# Designing a minibinder for a MarR family regulator

The target is a MarR family EPS-associated transcriptional regulator from Pseudomonadota.

Target sequence: MPGRRDDLQEDVHFRILRLLQANPEMSQREMSDALGVSLGGVNYCLKALLEKGLVKLGNFSAAPDKRRYAYILTRKGVLEKARLTRRFLKRKMAEYEALKAEIETVRAEMDIDAELAPQPSRDA

Starting binder sequence: SPEWVSRLKAAIAEKFKKGEFTAEDLKSLEGSFRSVADDLGLNFSSEQIKDAVFESISEIVENNRSGSVDSVDSDFKEKLFEKLANQ

Modelled complex:
């Protein structure tokens, strides 16, 4: 039980780090929409990532006379994102193999059902 | 304004001058506020202070996506004090 919940929370942290690496100017509402996670949940996760030193707020200007803060991965954050990438992939590949095995089982049952189904008589 | 307000404003302004905010800055502001809170007999936990600081920063970031540096700095200070005053 604790391991599954930890995996789900770790997945949200990983997905936030992915979004921010691609677009540091992404808003919390945009992250919330992209992940299907509440705005409060995004805010909580960003606070956790900041406290862990994985993310910082930095200047990201679209124009020379404008300043706005963006959520930027630190060097530690980039390394942690790489670690989480490997864990996420390993977990998703295991899920894929399990689903594949279940599909093959159901497909085999379909073949058995077709063999046991009454065959219509042919009249000549 | 009270001397403790001036001390907190100076600490916040220093963070904004460097143009970034990190885990170390959050810890530094918590320390500054705790010193002030202890002097005033206010009983805030570390988590309450960090929550208020991050919520204030988040509001500034989200509200000032195209704002100026001066506007962001002013909004941050005001939001921080509002958050702490409401705890």

All structures and binding effects here are computed predictions, not experimental findings.

## Along the binder's third helix

Binder Phe54 rests against the target's Asn43, Leu46, Lys47 and Leu50. Does isoleucine in place of Phe54 cost any binding relative to the parent, the best design so far?

Yes, predicted binding falls sharply, and no reliable complex emerges. A shorter, branched side chain probably cannot cover the surface that the ring spans. The parent stays, as it does whenever a variant fails to improve on it.

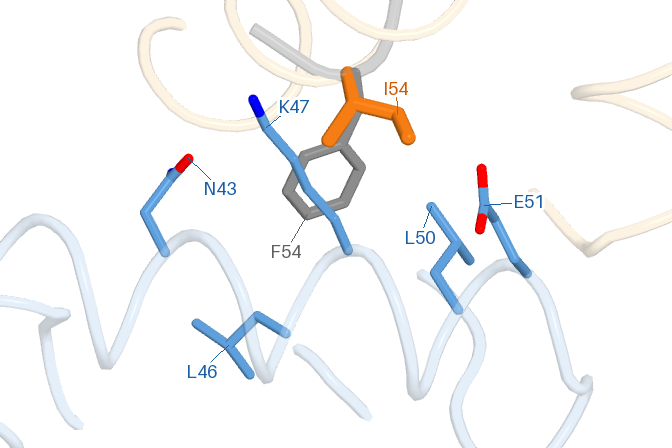
Isoleucine (orange) in place of Phe54 (gray), with target Asn43, Leu46, Lys47 and Leu50 in blue. Dashes in these pictures mark polar contacts in a single prediction; the discussion ignores those that don't recur across predictions.

Binder Ile57 packs against target Leu57. Is threonine in place of Ile57 a gain, a loss or neutral?

A predicted loss. Threonine still touches Leu57, but binder Phe21 leaves target Leu50, and binder Ser58 loses its hydrogen bonds to target Gln28 and Asn43. A smaller, more polar residue may support the neighboring contacts less well.

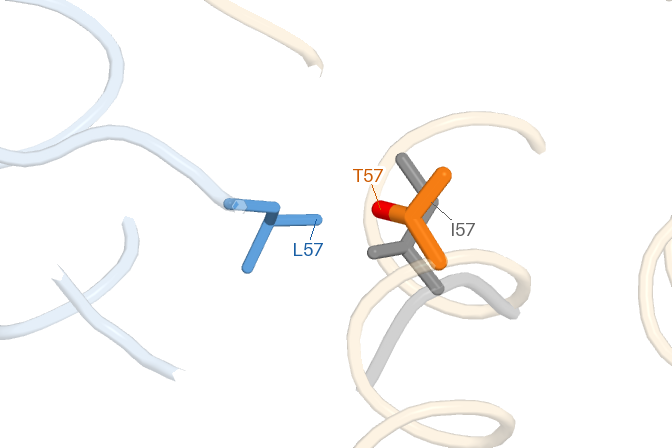
Threonine in place of Ile57, beside target Leu57.

Binder Ser58 hydrogen-bonds to target Gln28 and Asn43. Would you rate aspartate in place of Ser58 as positive, negative or null for affinity?

Strongly negative, by prediction, with no dependable binding geometry. Tucking a charge between two neutral amides probably carries a penalty that serine's hydroxyl avoids.

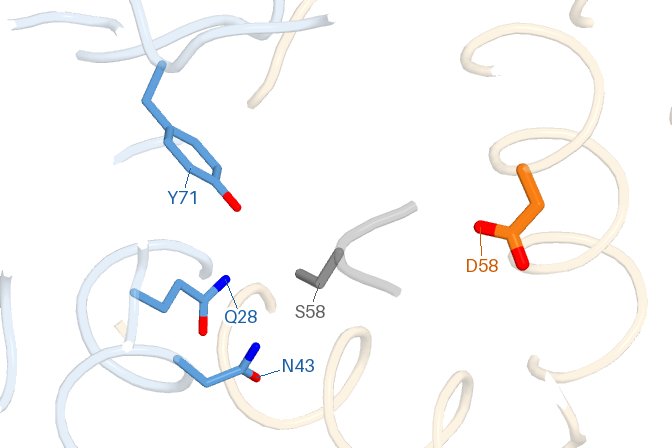
Aspartate in place of Ser58, overlaid on the parent's pose near target Gln28, Asn43 and Tyr71.

At the same site between target Gln28 and Asn43, does histidine in place of Ser58 cost anything?

Yes, modelled binding weakens. Histidine bonds to both partners, packs against them and adds a hydrogen bond to target Tyr71. However, binder Phe21, Ala23 and Glu62 lose their packing with target Leu50, Glu51 and Ser27, respectively. The larger ring may win local contacts by shifting the rest of the interface.

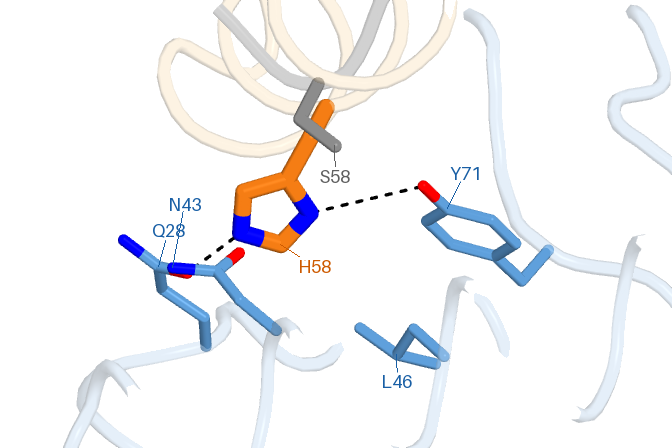
Histidine in place of Ser58, among target Gln28, Asn43, Leu46 and Tyr71.

## The loops and surrounding contacts

Binder Gly19 pairs its backbone with target Asn59, and Phe54 covers the patch around target Leu46. Binder Arg65 touches target Ser27 and hydrogen-bonds with Glu25 and Arg68. Do aspartate in place of Gly19, leucine in place of Phe54 and methionine in place of Arg65 amount to a gain, a loss or neither?

A large predicted loss, with no credible docking. Removing the Phe54 ring is a plausible cause given the isoleucine result, but the three effects cannot be separated.

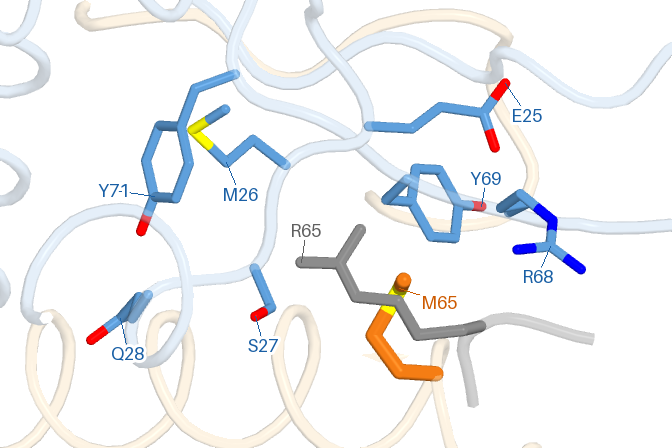
Methionine in place of Arg65, near target Glu25, Ser27 and Arg68.

Binder Glu20 forms a salt bridge with target Lys56, Arg65 bonds to the backbone of target Glu25, and Ser66 grazes target Arg68. How would you rate aspartate in place of Glu20, glutamine in place of Arg65 and aspartate in place of Ser66?

Very negative, most likely, as the complex is no longer predicted with confidence. Shortening the acid could strain the salt bridge, and the other two substitutions make their loop more negative. Any of them could be responsible.

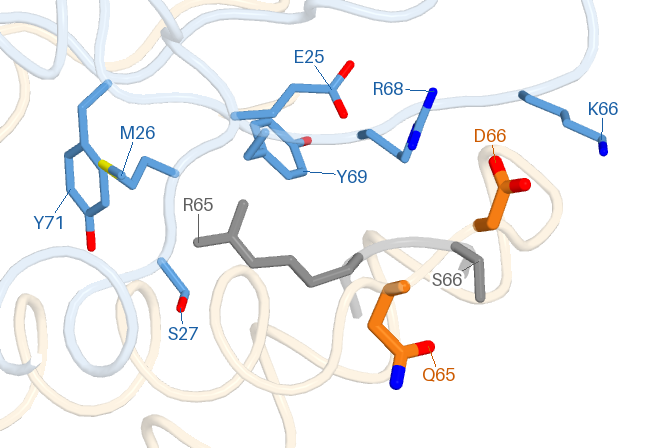
Glutamine in place of Arg65 and aspartate in place of Ser66, near target Glu25, Ser27 and Arg68.

Binder Lys50 forms a salt bridge with target Glu51. Is there a cost to asparagine in place of Lys50?

No, predicted binding roughly holds. Asparagine only brushes Glu51, and the bridge from binder Glu47 to target Lys47 also disappears. These charge pairs seem to contribute little, perhaps because water competes for them. The parent keeps its lysine.

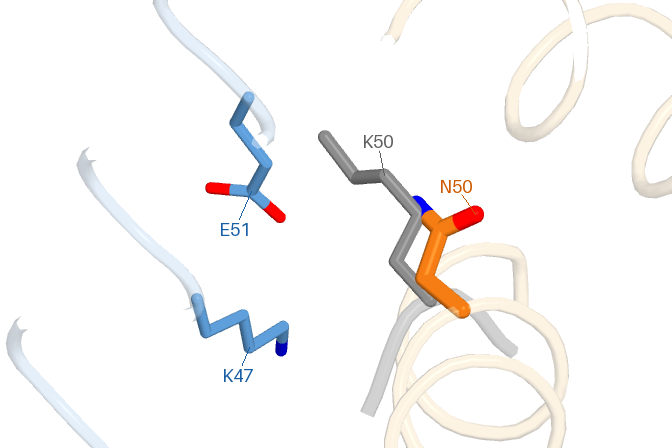
Asparagine in place of Lys50, near target Lys47 and Glu51.

Binder Phe16 packs against target Tyr69, and Val69 against target Arg67. Binder Glu47 pairs with target Lys47 but lies near the like-charged Glu51. How would you label tyrosine in place of Phe16, leucine in place of Glu47 and isoleucine in place of Val69?

A heavy predicted loss, leaving the binder's placement uncertain. The Glu47 bridge looked dispensable in the previous variant, so the added bulk at 16 or 69 may matter, though none of these substitutions is tested alone.

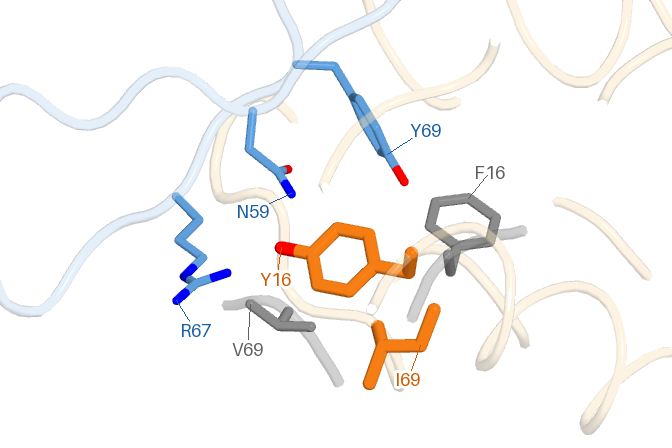
Tyrosine in place of Phe16 and isoleucine in place of Val69, near target Asn59, Arg67 and Tyr69.

Binder Val69 leans on target Arg67. Is asparagine in place of Val69, by itself, positive, negative or null?

Strongly negative in the prediction, which finds no convincing bound arrangement. Valine may suit the hydrocarbon stretch of the arginine or help shape its own loop. One lost contact hardly explains so large an effect.

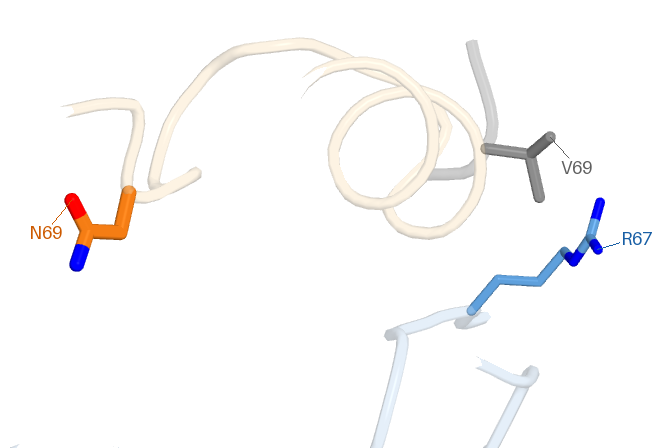
Asparagine in place of Val69, overlaid on the parent's pose beside target Arg67.

Binder Phe16 meets target Tyr69, Glu20 pairs with target Lys56, and Ser58 bonds to target Gln28 and Asn43. Do serine in place of Phe16, arginine in place of Glu20 and glutamate in place of Ser58 cost any binding?

Yes, a great deal by prediction, and no trustworthy complex remains. The variant removes a ring, sets a positive charge near a lysine and again puts an acid at 58. Each could plausibly hurt.

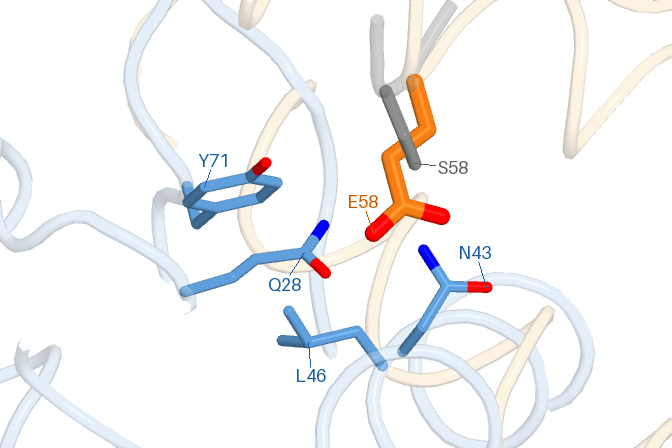
Glutamate in place of Ser58, overlaid on the parent's pose near target Gln28, Asn43 and Tyr71.

## Facing the target's strands

Binder Phe21 packs against target Leu50 and Leu57 and makes a backbone hydrogen bond with Leu57. Is isoleucine in place of Phe21 a gain, a loss or neutral?

A predicted gain, and this variant becomes the parent. Isoleucine keeps both interactions with Leu57 but gives up Leu50. Binder Lys50 loses its salt bridge, and Arg65 its contacts with target Ser27 and Arg68. The contacts do not explain the gain, although a beta-branched residue may favor the extended backbone that pairs with a strand.

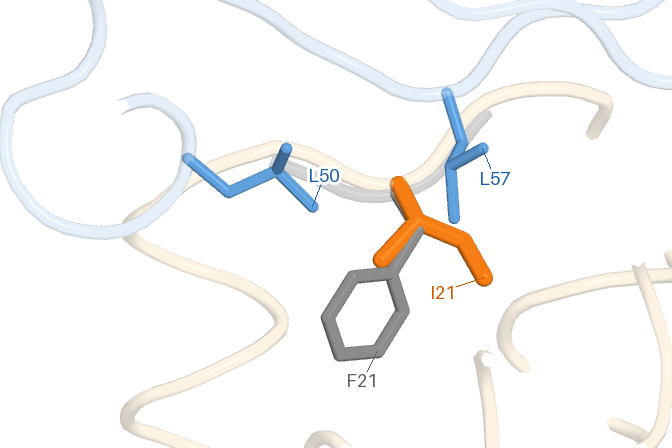
Isoleucine in place of Phe21, beside target Leu50 and Leu57.

Binder Arg65 now bonds only to the backbone of target Glu25. Binder Ser66 skims target Arg67, Arg68 and Tyr69, while Lys77, in the fourth helix, has no lasting target contact. How would you rate lysine in place of Arg65, threonine in place of Ser66 and phenylalanine in place of Lys77?

Positive, by prediction, and all three pass into the new parent. Lys65 trades the Glu25 bond for packing against target Arg68 and a backbone hydrogen bond with target Tyr69. Thr66 remains marginal, Phe77 makes no steady contact, and binder Thr22 loses its packing with target Lys56. The new backbone pairing may anchor the loop, but no single substitution can be credited.

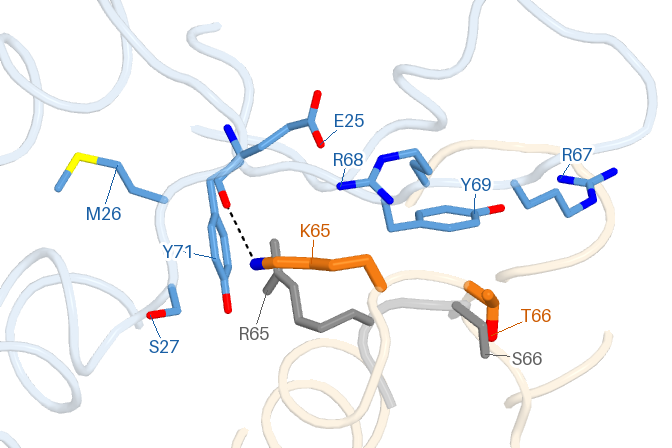
Lysine in place of Arg65 and threonine in place of Ser66, near target Glu25, Arg67, Arg68 and Tyr69.

## Where the binder's helices meet the target

Binder Ala23 touches target Glu51, and Lys50 grazes target Lys47 and Glu51. Binder Glu62 packs against target Ser27 and Gln28 and hydrogen-bonds to the Gln28 backbone and Tyr71. Is any binding lost with lysine in place of Ala23, arginine in place of Lys50 and phenylalanine in place of Glu62?

Yes, the predicted drop is large, with no reliable docking. Phenylalanine cannot make glutamate's hydrogen bonds, a likely cause, though the other substitutions may contribute.

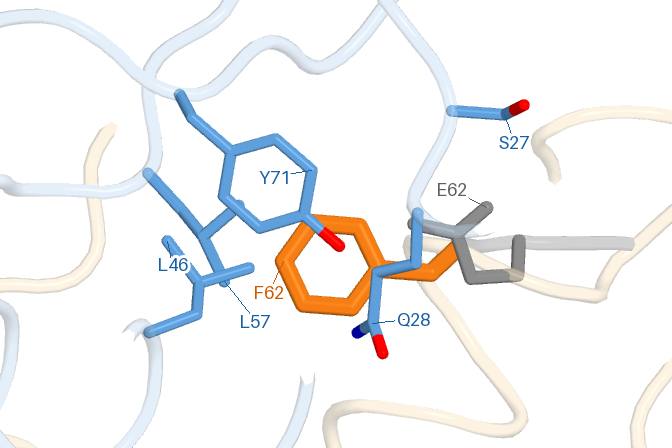
Phenylalanine in place of Glu62, overlaid on the parent's pose near target Ser27, Gln28 and Tyr71.

Binder Lys17 brushes target Arg67 and Tyr69, Phe54 covers target Asn43, Leu46 and Lys47, and Glu62 bonds to target Gln28 and Tyr71. Do arginine in place of Lys17, valine in place of Phe54 and aspartate in place of Glu62 make a gain, a loss or neither?

A large predicted loss, without a convincing complex. Valine offers less surface than the ring, and aspartate may fall short of glutamate's partners, but their shares are unknown.

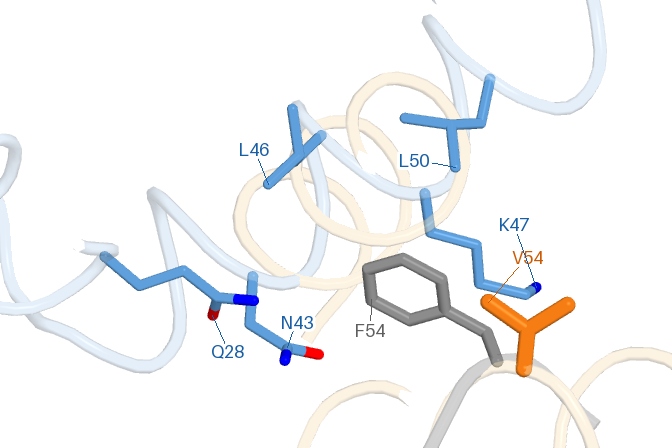
Valine in place of Phe54, overlaid on the parent's pose near target Asn43, Leu46 and Lys47.

Binder Glu20 pairs with target Lys56, Thr22 grazes that lysine, and Ala23 sits against target Glu51. Are valine in place of Glu20, glutamine in place of Thr22 and tryptophan in place of Ala23 together positive, negative or null?

Negative, most likely, for predicted affinity. Gln22 packs against Lys56, and Trp23 spreads over target Lys47, Leu50 and Glu51. However, the Glu20 salt bridge goes, binder Leu26 leaves Leu50 and Glu51, and binder Phe16 loses its backbone bond to target Arg67. The bulky ring may displace existing contacts, though its effect is not isolated.

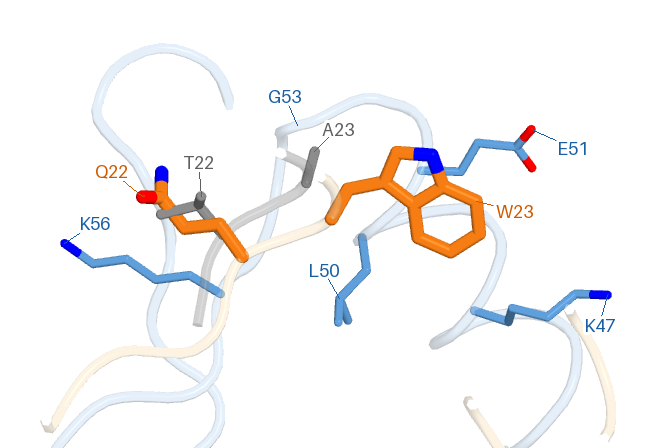
Tryptophan in place of Ala23 and glutamine in place of Thr22, near target Lys47, Leu50, Glu51 and Lys56.

With binder Ala23 resting on target Glu51, does tyrosine in place of Ala23 alone carry a cost?

Yes, computed binding weakens. Tyrosine packs against target Leu50 and Glu51, and binder Gly19 and Val61 gain contacts with target Tyr69, but binder Leu26 loses Glu51. As with tryptophan, a large ring here seems to compete with Leu26.

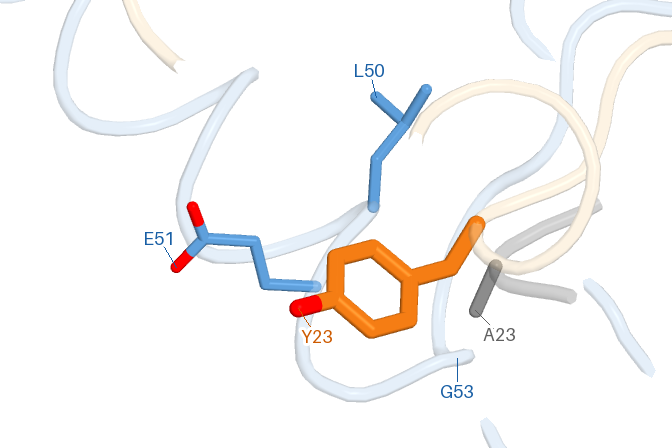
Tyrosine in place of Ala23, near target Leu50, Glu51 and Gly53.

Binder Leu26 packs against target Leu50 and Glu51. Is methionine in place of Leu26 a gain, a loss or neutral?

About neutral, by prediction, so leucine stays. Methionine makes no lasting target contact, while binder Val61 picks up target Tyr69. Leu26's packing therefore seems replaceable, and its loss probably does not fully explain the results at position 23.

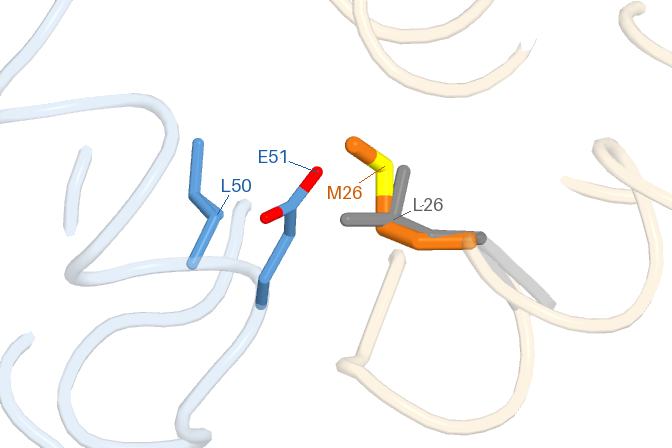
Methionine in place of Leu26, near target Leu50 and Glu51.

## The interface as a whole

The best design carries isoleucine in place of Phe21, lysine in place of Arg65, threonine in place of Ser66 and phenylalanine in place of Lys77. It is predicted to bind far better than the starting design, with a confidently modelled interface.

Final binder sequence: SPEWVSRLKAAIAEKFKKGEITAEDLKSLEGSFRSVADDLGLNFSSEQIKDAVFESISEIVENNKTGSVDSVDSDFFEKLFEKLANQ

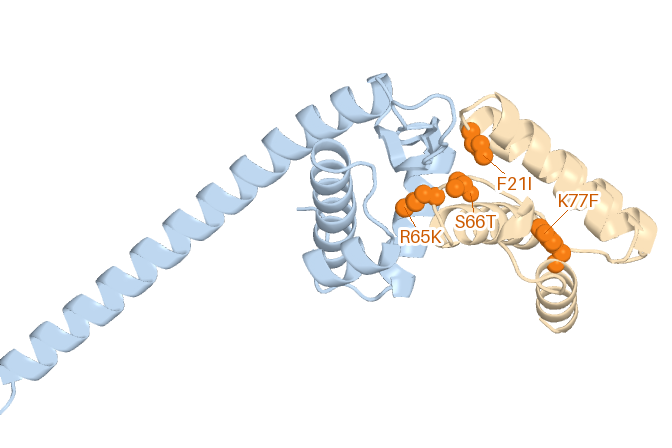
The final complex, with the target pale blue, the binder pale orange and the substituted side chains as orange spheres.

The predictions favor a nonpolar center. On the binder, that means a phenylalanine at 54 over target Leu46 and Lys47, isoleucine at 21 and Val61 against target Leu57, and Ile57 in support. Backbone hydrogen bonds from binder positions 19, 21 and 65 engage the target's strands at Asn59, Leu57 and Tyr69, with binder Phe16 packed against Tyr69.

Near target Gln28, the predictions favor a small, neutral serine at binder position 58. Glu62, which bonds to Gln28 and Tyr71, and Glu20, which pairs with target Lys56, look worth keeping, though they change only alongside other substitutions. Binder positions 26 and 50 appear more tolerant.

The substitutions to avoid, by prediction, are smaller aliphatic residues at binder position 54, an acid or histidine at 58, polar residues at 57 or 69, and large rings at 23. Extra contacts at one position can accompany weaker predicted binding overall, so each substitution is best judged across the whole interface.